Engineer: This site on a protease inhibitor I42 family protein from the Bacteroidota/Chlorobiota group mixes threonines, exposed rings and charges of both signs. How does a minibinder cover such a surface?

The target is MRNYFIILMFSLTYLGCNSKGSNSINRVDYDIEVGELFQVELNANRTTGYSWKWMNSESISIVDSIDLSYKPDTSALVGSGGAEIWIFKGMKPGIDSLKFEYSRPWEQNSVSKSKVVTIRVK

The starting binder is MYLTYKQQFEYIKENYGITDEEIKMLLPSEEYNTVVVFLKDGKWVGVFQEEEPFVNVLYDKFGNVLRQEYVPYEEVLQ

Modelled complex:
């Protein structure tokens, strides 16, 4: 008595559960067309002397960085960080990964965070 | 001995020839005893005093280092 239709509802949810770990580039963070903009937001506190750097920019041709702004944390919470807002544009078709490091340029071995973002431009 | 926020700000203006009209905002940090000056054109600059040698760094809008110099601490204080 009751709950027979609950079984019916969840049986269709298994169709998408086989997302595969892969040795390849099937993990795409942004899938865009040529000329489309996308945004990468990276937590940053520039008063520490740390900032993000796009480490492989010279080897990437499928996107360009067209803007970068810094949004300091405006919350009332002391010690909150801010964010760097990176704006990219798709330039030509391809798949590649953008590599970012959070470091101080004057300090050897100072990388404290890193980020990889995989982009497909169609 | 560390530069105060005021000494950092005055040093930055004189060293880089920055006018008040060019400044978008100042962002202090009590933890690091630094003030970072943000310019209207997207550049920013700070004096970083955590570990010797102390440095001043000017960044372009995209975070590239335009200038990086050691701070002549004794000369700047007086």
């Amino acid at each position: 008595m009751r709950n027979y239709f609950i079984i019916l509802m969840f049986s269709l949810t298994y169709l998408g559960c086989n997302s595969k770990g892969s040795n390849s580039i099937n993990r795409v963070d942004y899938d865009i067309e040529v000329g489309e903009l996308f945004q990468v937001e990276l937590n940053a506190n520039r008063t520490t002397g740390y900032s993000w750097k796009w480490m492989n920019s010279e080897s990437i041709s499928i996107v360009d960085s067209i803007d970068l702004s810094y949004k300091p944390d405006t919350s009332a919470l002391v010690g909150s960080g801010g964010a760097e807002i990176w704006i990219f544009k798709g330039m030509k078709p391809g798949i590649d990964s953008l590599k970012f490091e959070y470091s101080r340029p004057w300090e050897q071995n100072s990388v404290s965070k890193s980020k990889v973002v995989t982009i497909r431009v169609k | 001995m560390y530069l105060t926020y005021k000494q950092q700000f005055e040093y930055i203006k004189e060293n880089y020839g920055i006018t008040d009209e060019e400044i978008k905002m100042l962002l202090p940090s009590e933890e690091y005893n630094t003030v970072v000056v943000f310019l209207k054109d997207g550049k920013w600059v700070g004096v970083f005093q955590e570990e010797e040698p102390f440095v001043n760094v000017l960044y372009d809008k995209f975070g590239n280092v335009l200038r990086q110099e050691y701070v002549p601490y004794e000369e700047v204080l007086q």

Analyst: Mostly with a sheet, whose side chains lie against target Thr47, Pro105 and Trp106, while a loop reaches target Asp67 and Leu68. The structures and binding changes here are all computed, not measured.

Engineer: Does S29T weaken or strengthen the association?

Analyst: It is predicted to weaken it. Binder residue 29 touches target Thr47 either way. Binder Glu30 gains a backbone hydrogen bond there, but Tyr32 and Thr34 lose contact and Glu50 loses its salt bridge to target Arg104. The added methyl may disturb the fit.

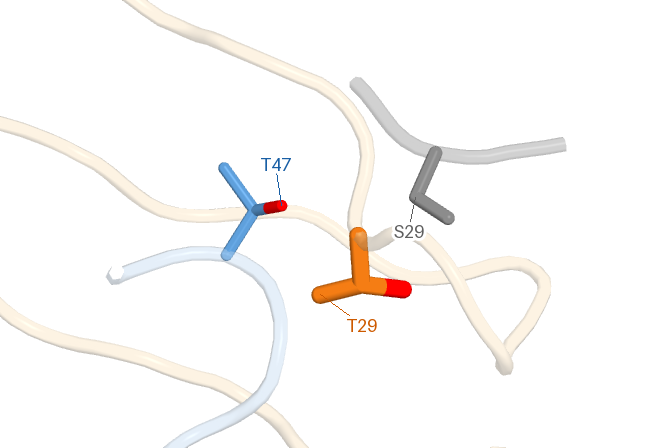
S29T beside target Thr47, with the old side chain gray, the new one orange and target residues blue. Dashes in these pictures mark polar contacts in a single prediction; some don't hold up in repeat predictions, and the text doesn't count them.

Engineer: Suppose M25Q/V36N/K61Y/F62W were present. Would this be a poorer binder?

Analyst: Yes, far poorer in the model. Binder Tyr61 trades a salt bridge with target Asp67 for hydrogen bonds, Trp62 reaches target Trp86, and Gln25 only grazes target Pro72. Asn36 puts a polar group against target Thr47. Lost charge pairing and hydrophobic contact could both contribute.

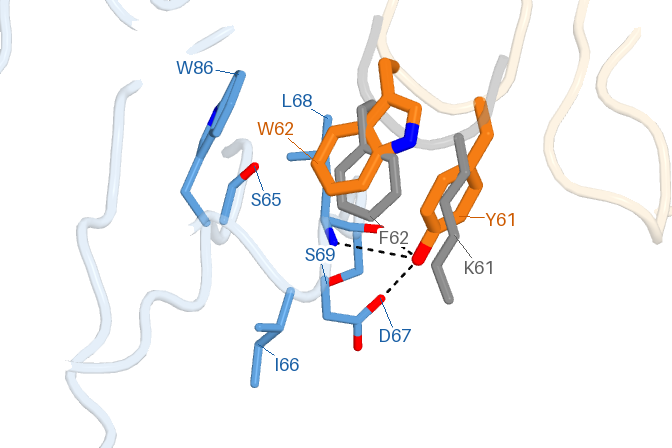
F62W and K61Y near target Asp67, Leu68 and Trp86.

Engineer: I'm worried P28V might wreck binding. Should I be?

Analyst: No, it should enhance it. Binder Pro28 hardly reaches target Thr47, whereas Val28, with the binder repositioned, forms backbone hydrogen bonds with target Ile7 and Met9. Proline lacks the amide hydrogen for strand pairing, which may matter. Binder Thr34 also gains a hydrogen bond to target Thr47's backbone. This becomes the incumbent, our best so far.

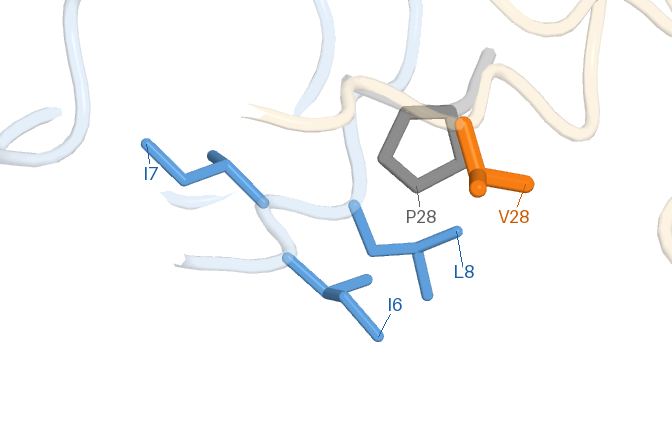
P28V beside target Ile6, Ile7 and Leu8.

Engineer: If we make E21N/V57K, do we lose affinity?

Analyst: Yes, predicted affinity falls sharply, and the model finds no reliable complex. Binder Glu21 has no lasting contact, while Val57 rests against target Trp106. A charge in that hydrophobic patch is the likelier culprit, though it isn't tested alone.

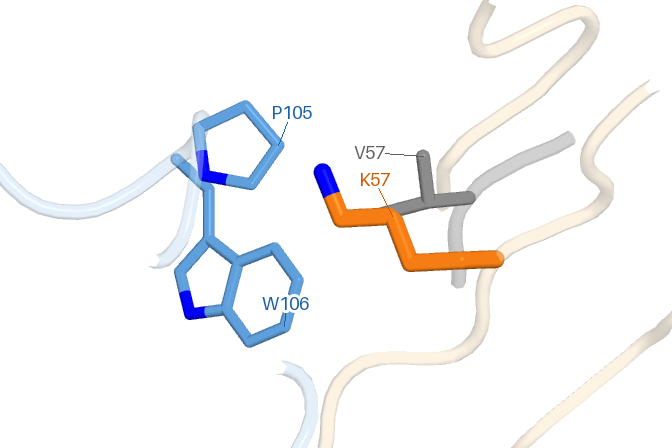
V57K with target Pro105 and Trp106.

Engineer: Does K6E/V28P push affinity up or down?

Analyst: Down, by prediction. Binder position 6 stays off the interface. Restoring proline removes the pairing with target Ile7 and Met9, along with binder Thr34's hydrogen bond, consistent with proline suiting this strand poorly.

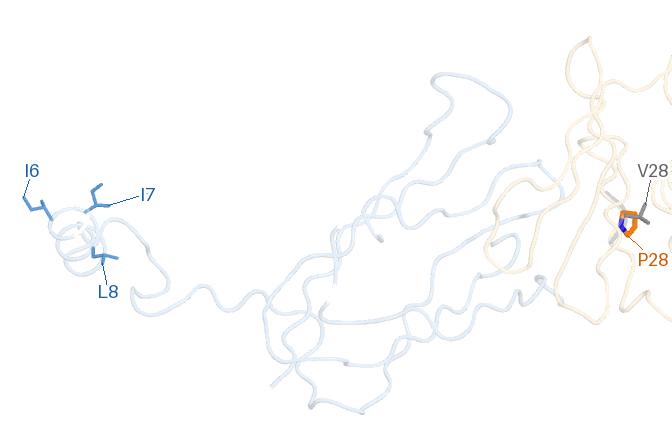
V28P beside target Ile6, Ile7 and Leu8.

Engineer: Does E30S/F38Y/K61I/F62H weaken or strengthen the association?

Analyst: It weakens it greatly in the model. Binder Ile61 cannot pair with the charge of target Asp67, His62 leaves the patch around target Leu68 for Trp54, and Tyr38 loses target Tyr70. Ser30 makes no lasting contact. A new salt bridge from binder Lys24 to target Asp67 apparently cannot compensate.

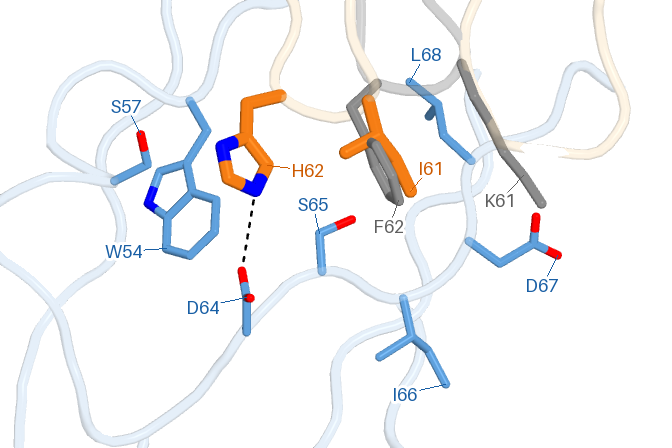
F62H and K61I with target Trp54, Asp67 and Leu68.

Engineer: Suppose D20E/E50Y/Y59R/F62L were present. A poorer binder?

Analyst: Yes, a poorer one is predicted. The binder shifts, and its Arg59 leaves target Pro105 to hydrogen-bond with Gly49 and Ser51. Binder Leu62 keeps only target Leu68, Glu20 loses the target's N-terminus, and Tyr50 replaces a salt bridge with hydrogen bonds. The new polar contacts may not repay the lost ring contacts.

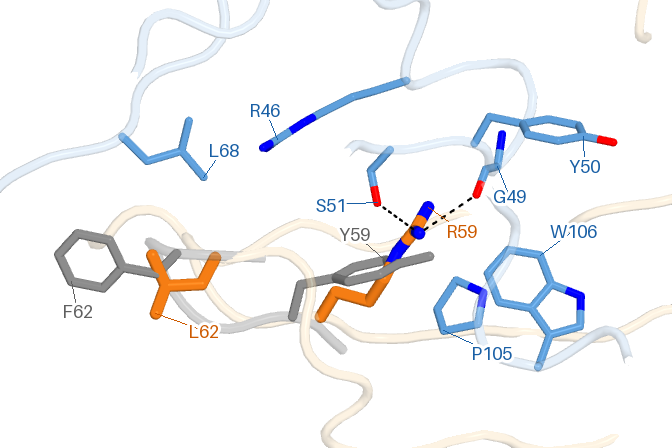
Y59R and F62L with target Gly49, Ser51, Leu68 and Pro105.

Engineer: Should I worry that M25W might wreck binding?

Analyst: No, it seems to leave modelled binding alone. Binder residue 25 keeps target Pro72 and exchanges target Ile7 for Tyr70. The extra bulk buys nothing evident, so the incumbent stays.

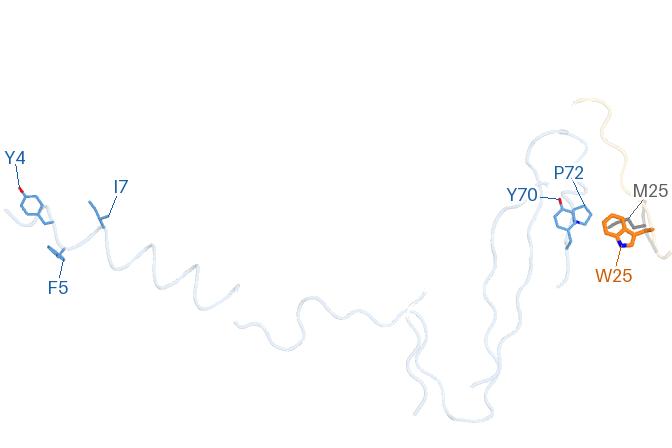
M25W near target Ile7, Tyr70 and Pro72.

Engineer: If we make V36Y/Y59S/F62N/Q68Y, do we lose affinity?

Analyst: Yes, heavily by prediction, with no dependable binding position. Small polar residues replace the binder's rings at target Pro105 and Leu68, while bulky tyrosines replace its side chains at target Thr47 and Trp106. Stripping and crowding are both plausible causes.

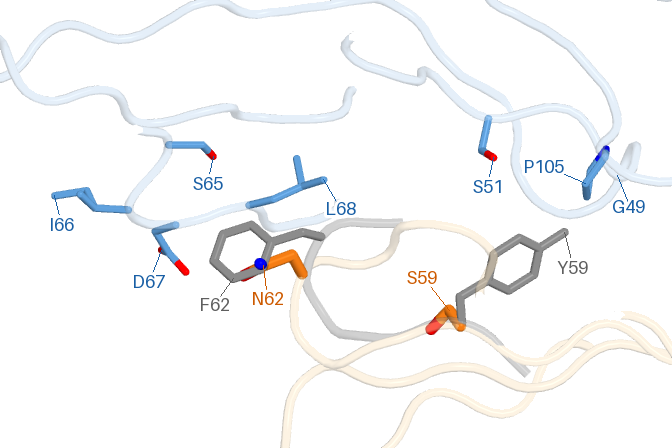
F62N and Y59S overlaid on the earlier complex, near target Asp67, Leu68 and Pro105.

Engineer: What's your opinion of L27I: affinity up or down?

Analyst: Neither, the model suggests. Binder Ile27 keeps target Thr47 and Pro72 but gives up Ile7, Met9 and Tyr70, so those contacts look dispensable here. We keep leucine.

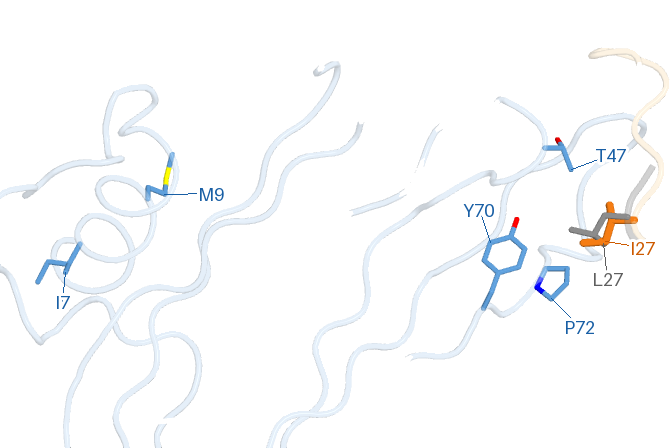
L27I among target Ile7, Met9, Thr47, Tyr70 and Pro72.

Engineer: Does D20M/E31Y/V55F/Y59I weaken or strengthen the association?

Analyst: It is predicted to weaken it severely, leaving no credible complex. In the incumbent, binder Asp20 and Glu31 touch the target's N-terminal stretch, and Val55 and Tyr59 meet target Trp106 and Pro105. Reshaping that hydrophobic contact may be costly, but no single mutation can be blamed.

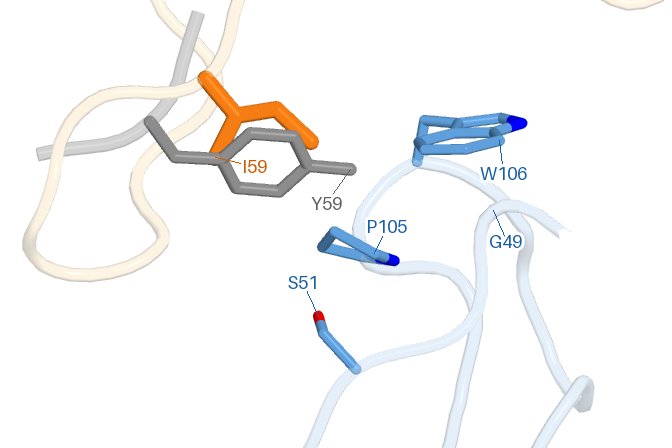
Y59I near target Pro105 and Trp106.

Engineer: Suppose Y59W/Y70F were present. Would the binder be poorer?

Analyst: No, it is predicted to be better. Binder Trp59 offers target Pro105 a broader ring than tyrosine does, and binder Phe70 settles against target Trp106, which the old tyrosine only brushes. Either could help, since proline and tryptophan both stack well with aromatics. The new incumbent carries both.

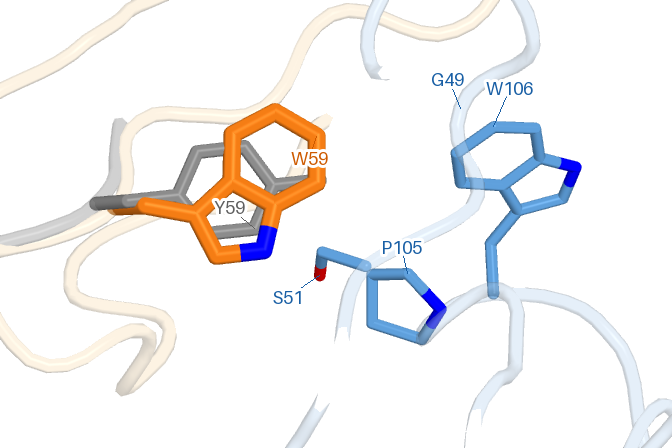
Y59W near target Pro105 and Trp106.

Engineer: Might N56P wreck binding?

Analyst: No, predicted binding is about unchanged. Neither residue at binder position 56 holds a target contact. Binder Glu50 swaps its salt bridge with target Arg104 for a hydrogen bond to Trp106. The incumbent stands.

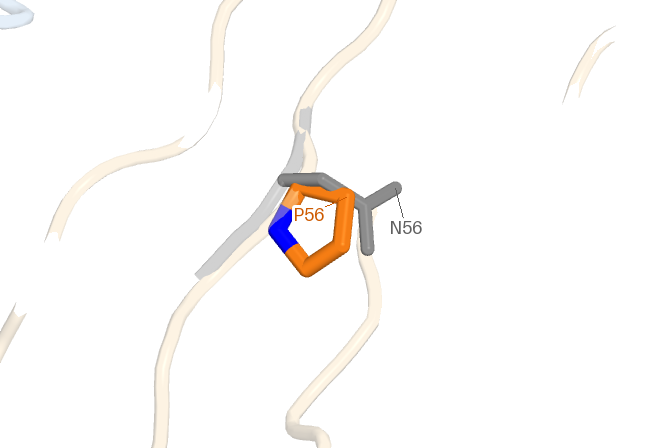
N56P, with no target residue close enough to draw.

Engineer: If we make I23L/L27G/V28I/V37I, do we lose affinity?

Analyst: No, modelled affinity is kept. The binder moves, residues 23, 27 and 28 release the target's N-terminal stretch, and residue 37 still makes no contact. Binder Trp59 gains target Trp106, perhaps compensating. So the pairing with target Ile7 and Met9 looks optional in this design, which we don't adopt.

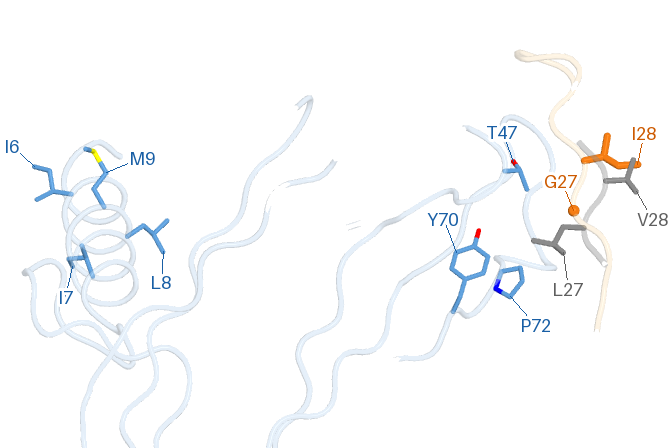
L27G and V28I with target Ile7, Met9, Thr47 and Pro72.

Engineer: Does Y2K/I18V/T34S/P72K push affinity up or down?

Analyst: Up, in the prediction. Binder Ser34 keeps threonine's hydrogen bond to the backbone of target Thr47, the other mutated positions stay off the interface, and binder Ser29 loses its contact. The contacts don't explain the gain. All four mutations enter the incumbent.

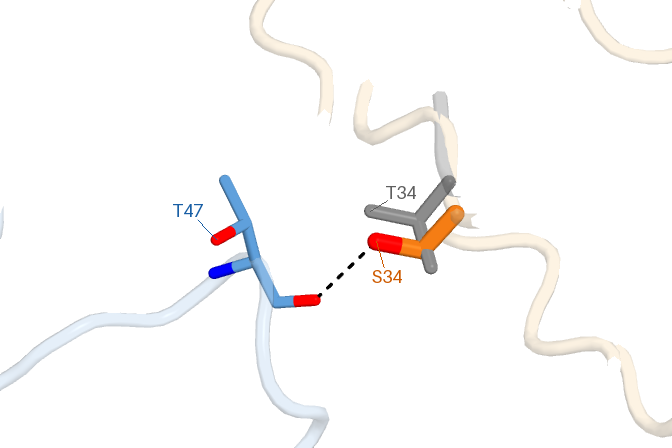
T34S beside target Thr47.

Engineer: Does S34A/K61A/F62L/G63K weaken or strengthen the association?

Analyst: It weakens it drastically in the model, which can no longer place the binder reliably. The alanines remove the hydroxyl bonding to target Thr47 and the charge pairing with target Asp67, while binder residues 62 and 63 alter the loop facing target Leu68. The losses may compound.

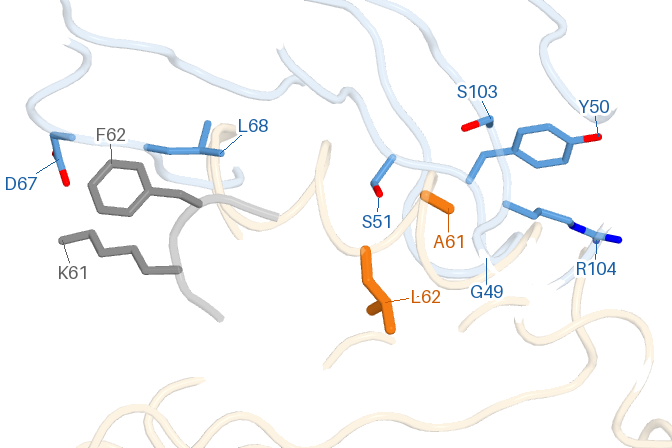
F62L and K61A overlaid on the earlier complex, with target Asp67 and Leu68.

Engineer: Suppose E50Y were present alone. A poorer binder?

Analyst: No, about as good by prediction. Binder Glu50 pairs with target Arg104 but sits near the like charge of Glu107. Tyrosine gives up both, hydrogen-bonds to target Arg104 and Thr48's backbone, and touches Trp106. It looks like an even trade, so glutamate stays.

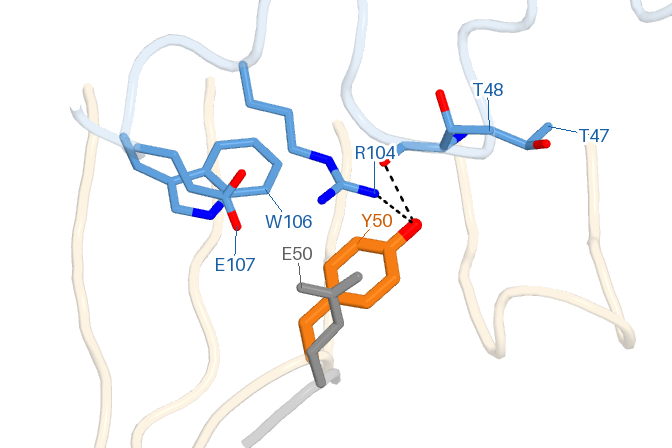
E50Y among target Thr48, Arg104, Trp106 and Glu107.

Engineer: Which design is best overall?

Analyst: The one carrying Y2K/I18V/P28V/T34S/Y59W/Y70F/P72K, predicted to bind far better than the start, with a confidently modelled interface.

Its sequence is MKLTYKQQFEYIKENYGVTDEEIKMLLVSEEYNSVVVFLKDGKWVGVFQEEEPFVNVLWDKFGNVLRQEFVKYEEVLQ

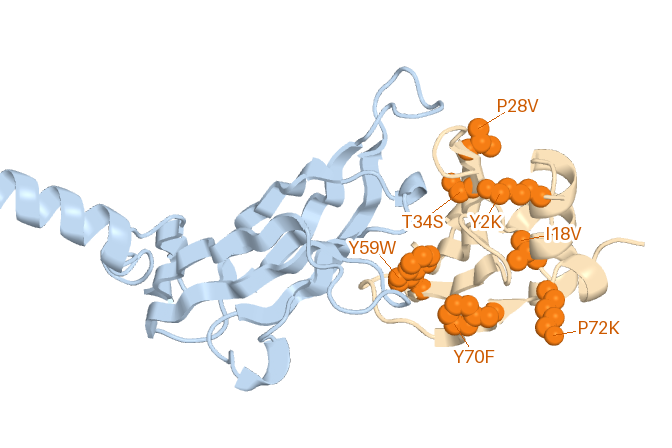
The final complex, with the target pale blue, the binder pale orange and mutated side chains as orange spheres.

Engineer: So what does this target want?

Analyst: The predictions favor hydrophobic cover for target Pro105 and Trp106, from binder Phe48, Val55, Val57, Trp59 and Phe70. Around target Arg46 and Thr47, they favor a hydroxyl at binder position 34 for the backbone hydrogen bond, with Val36, Phe38 and Trp44 alongside. They also favor binder Lys61 against target Asp67 and Phe62 across target Ser65 to Leu68. Every design replacing either fares worse, though always with other mutations.

Binder positions 25, 27 and 50 tolerate some substitution. The predictions argue against proline at binder position 28 and threonine at 29 and, less certainly, against charge at 57 or losing the aromatic ring at 59.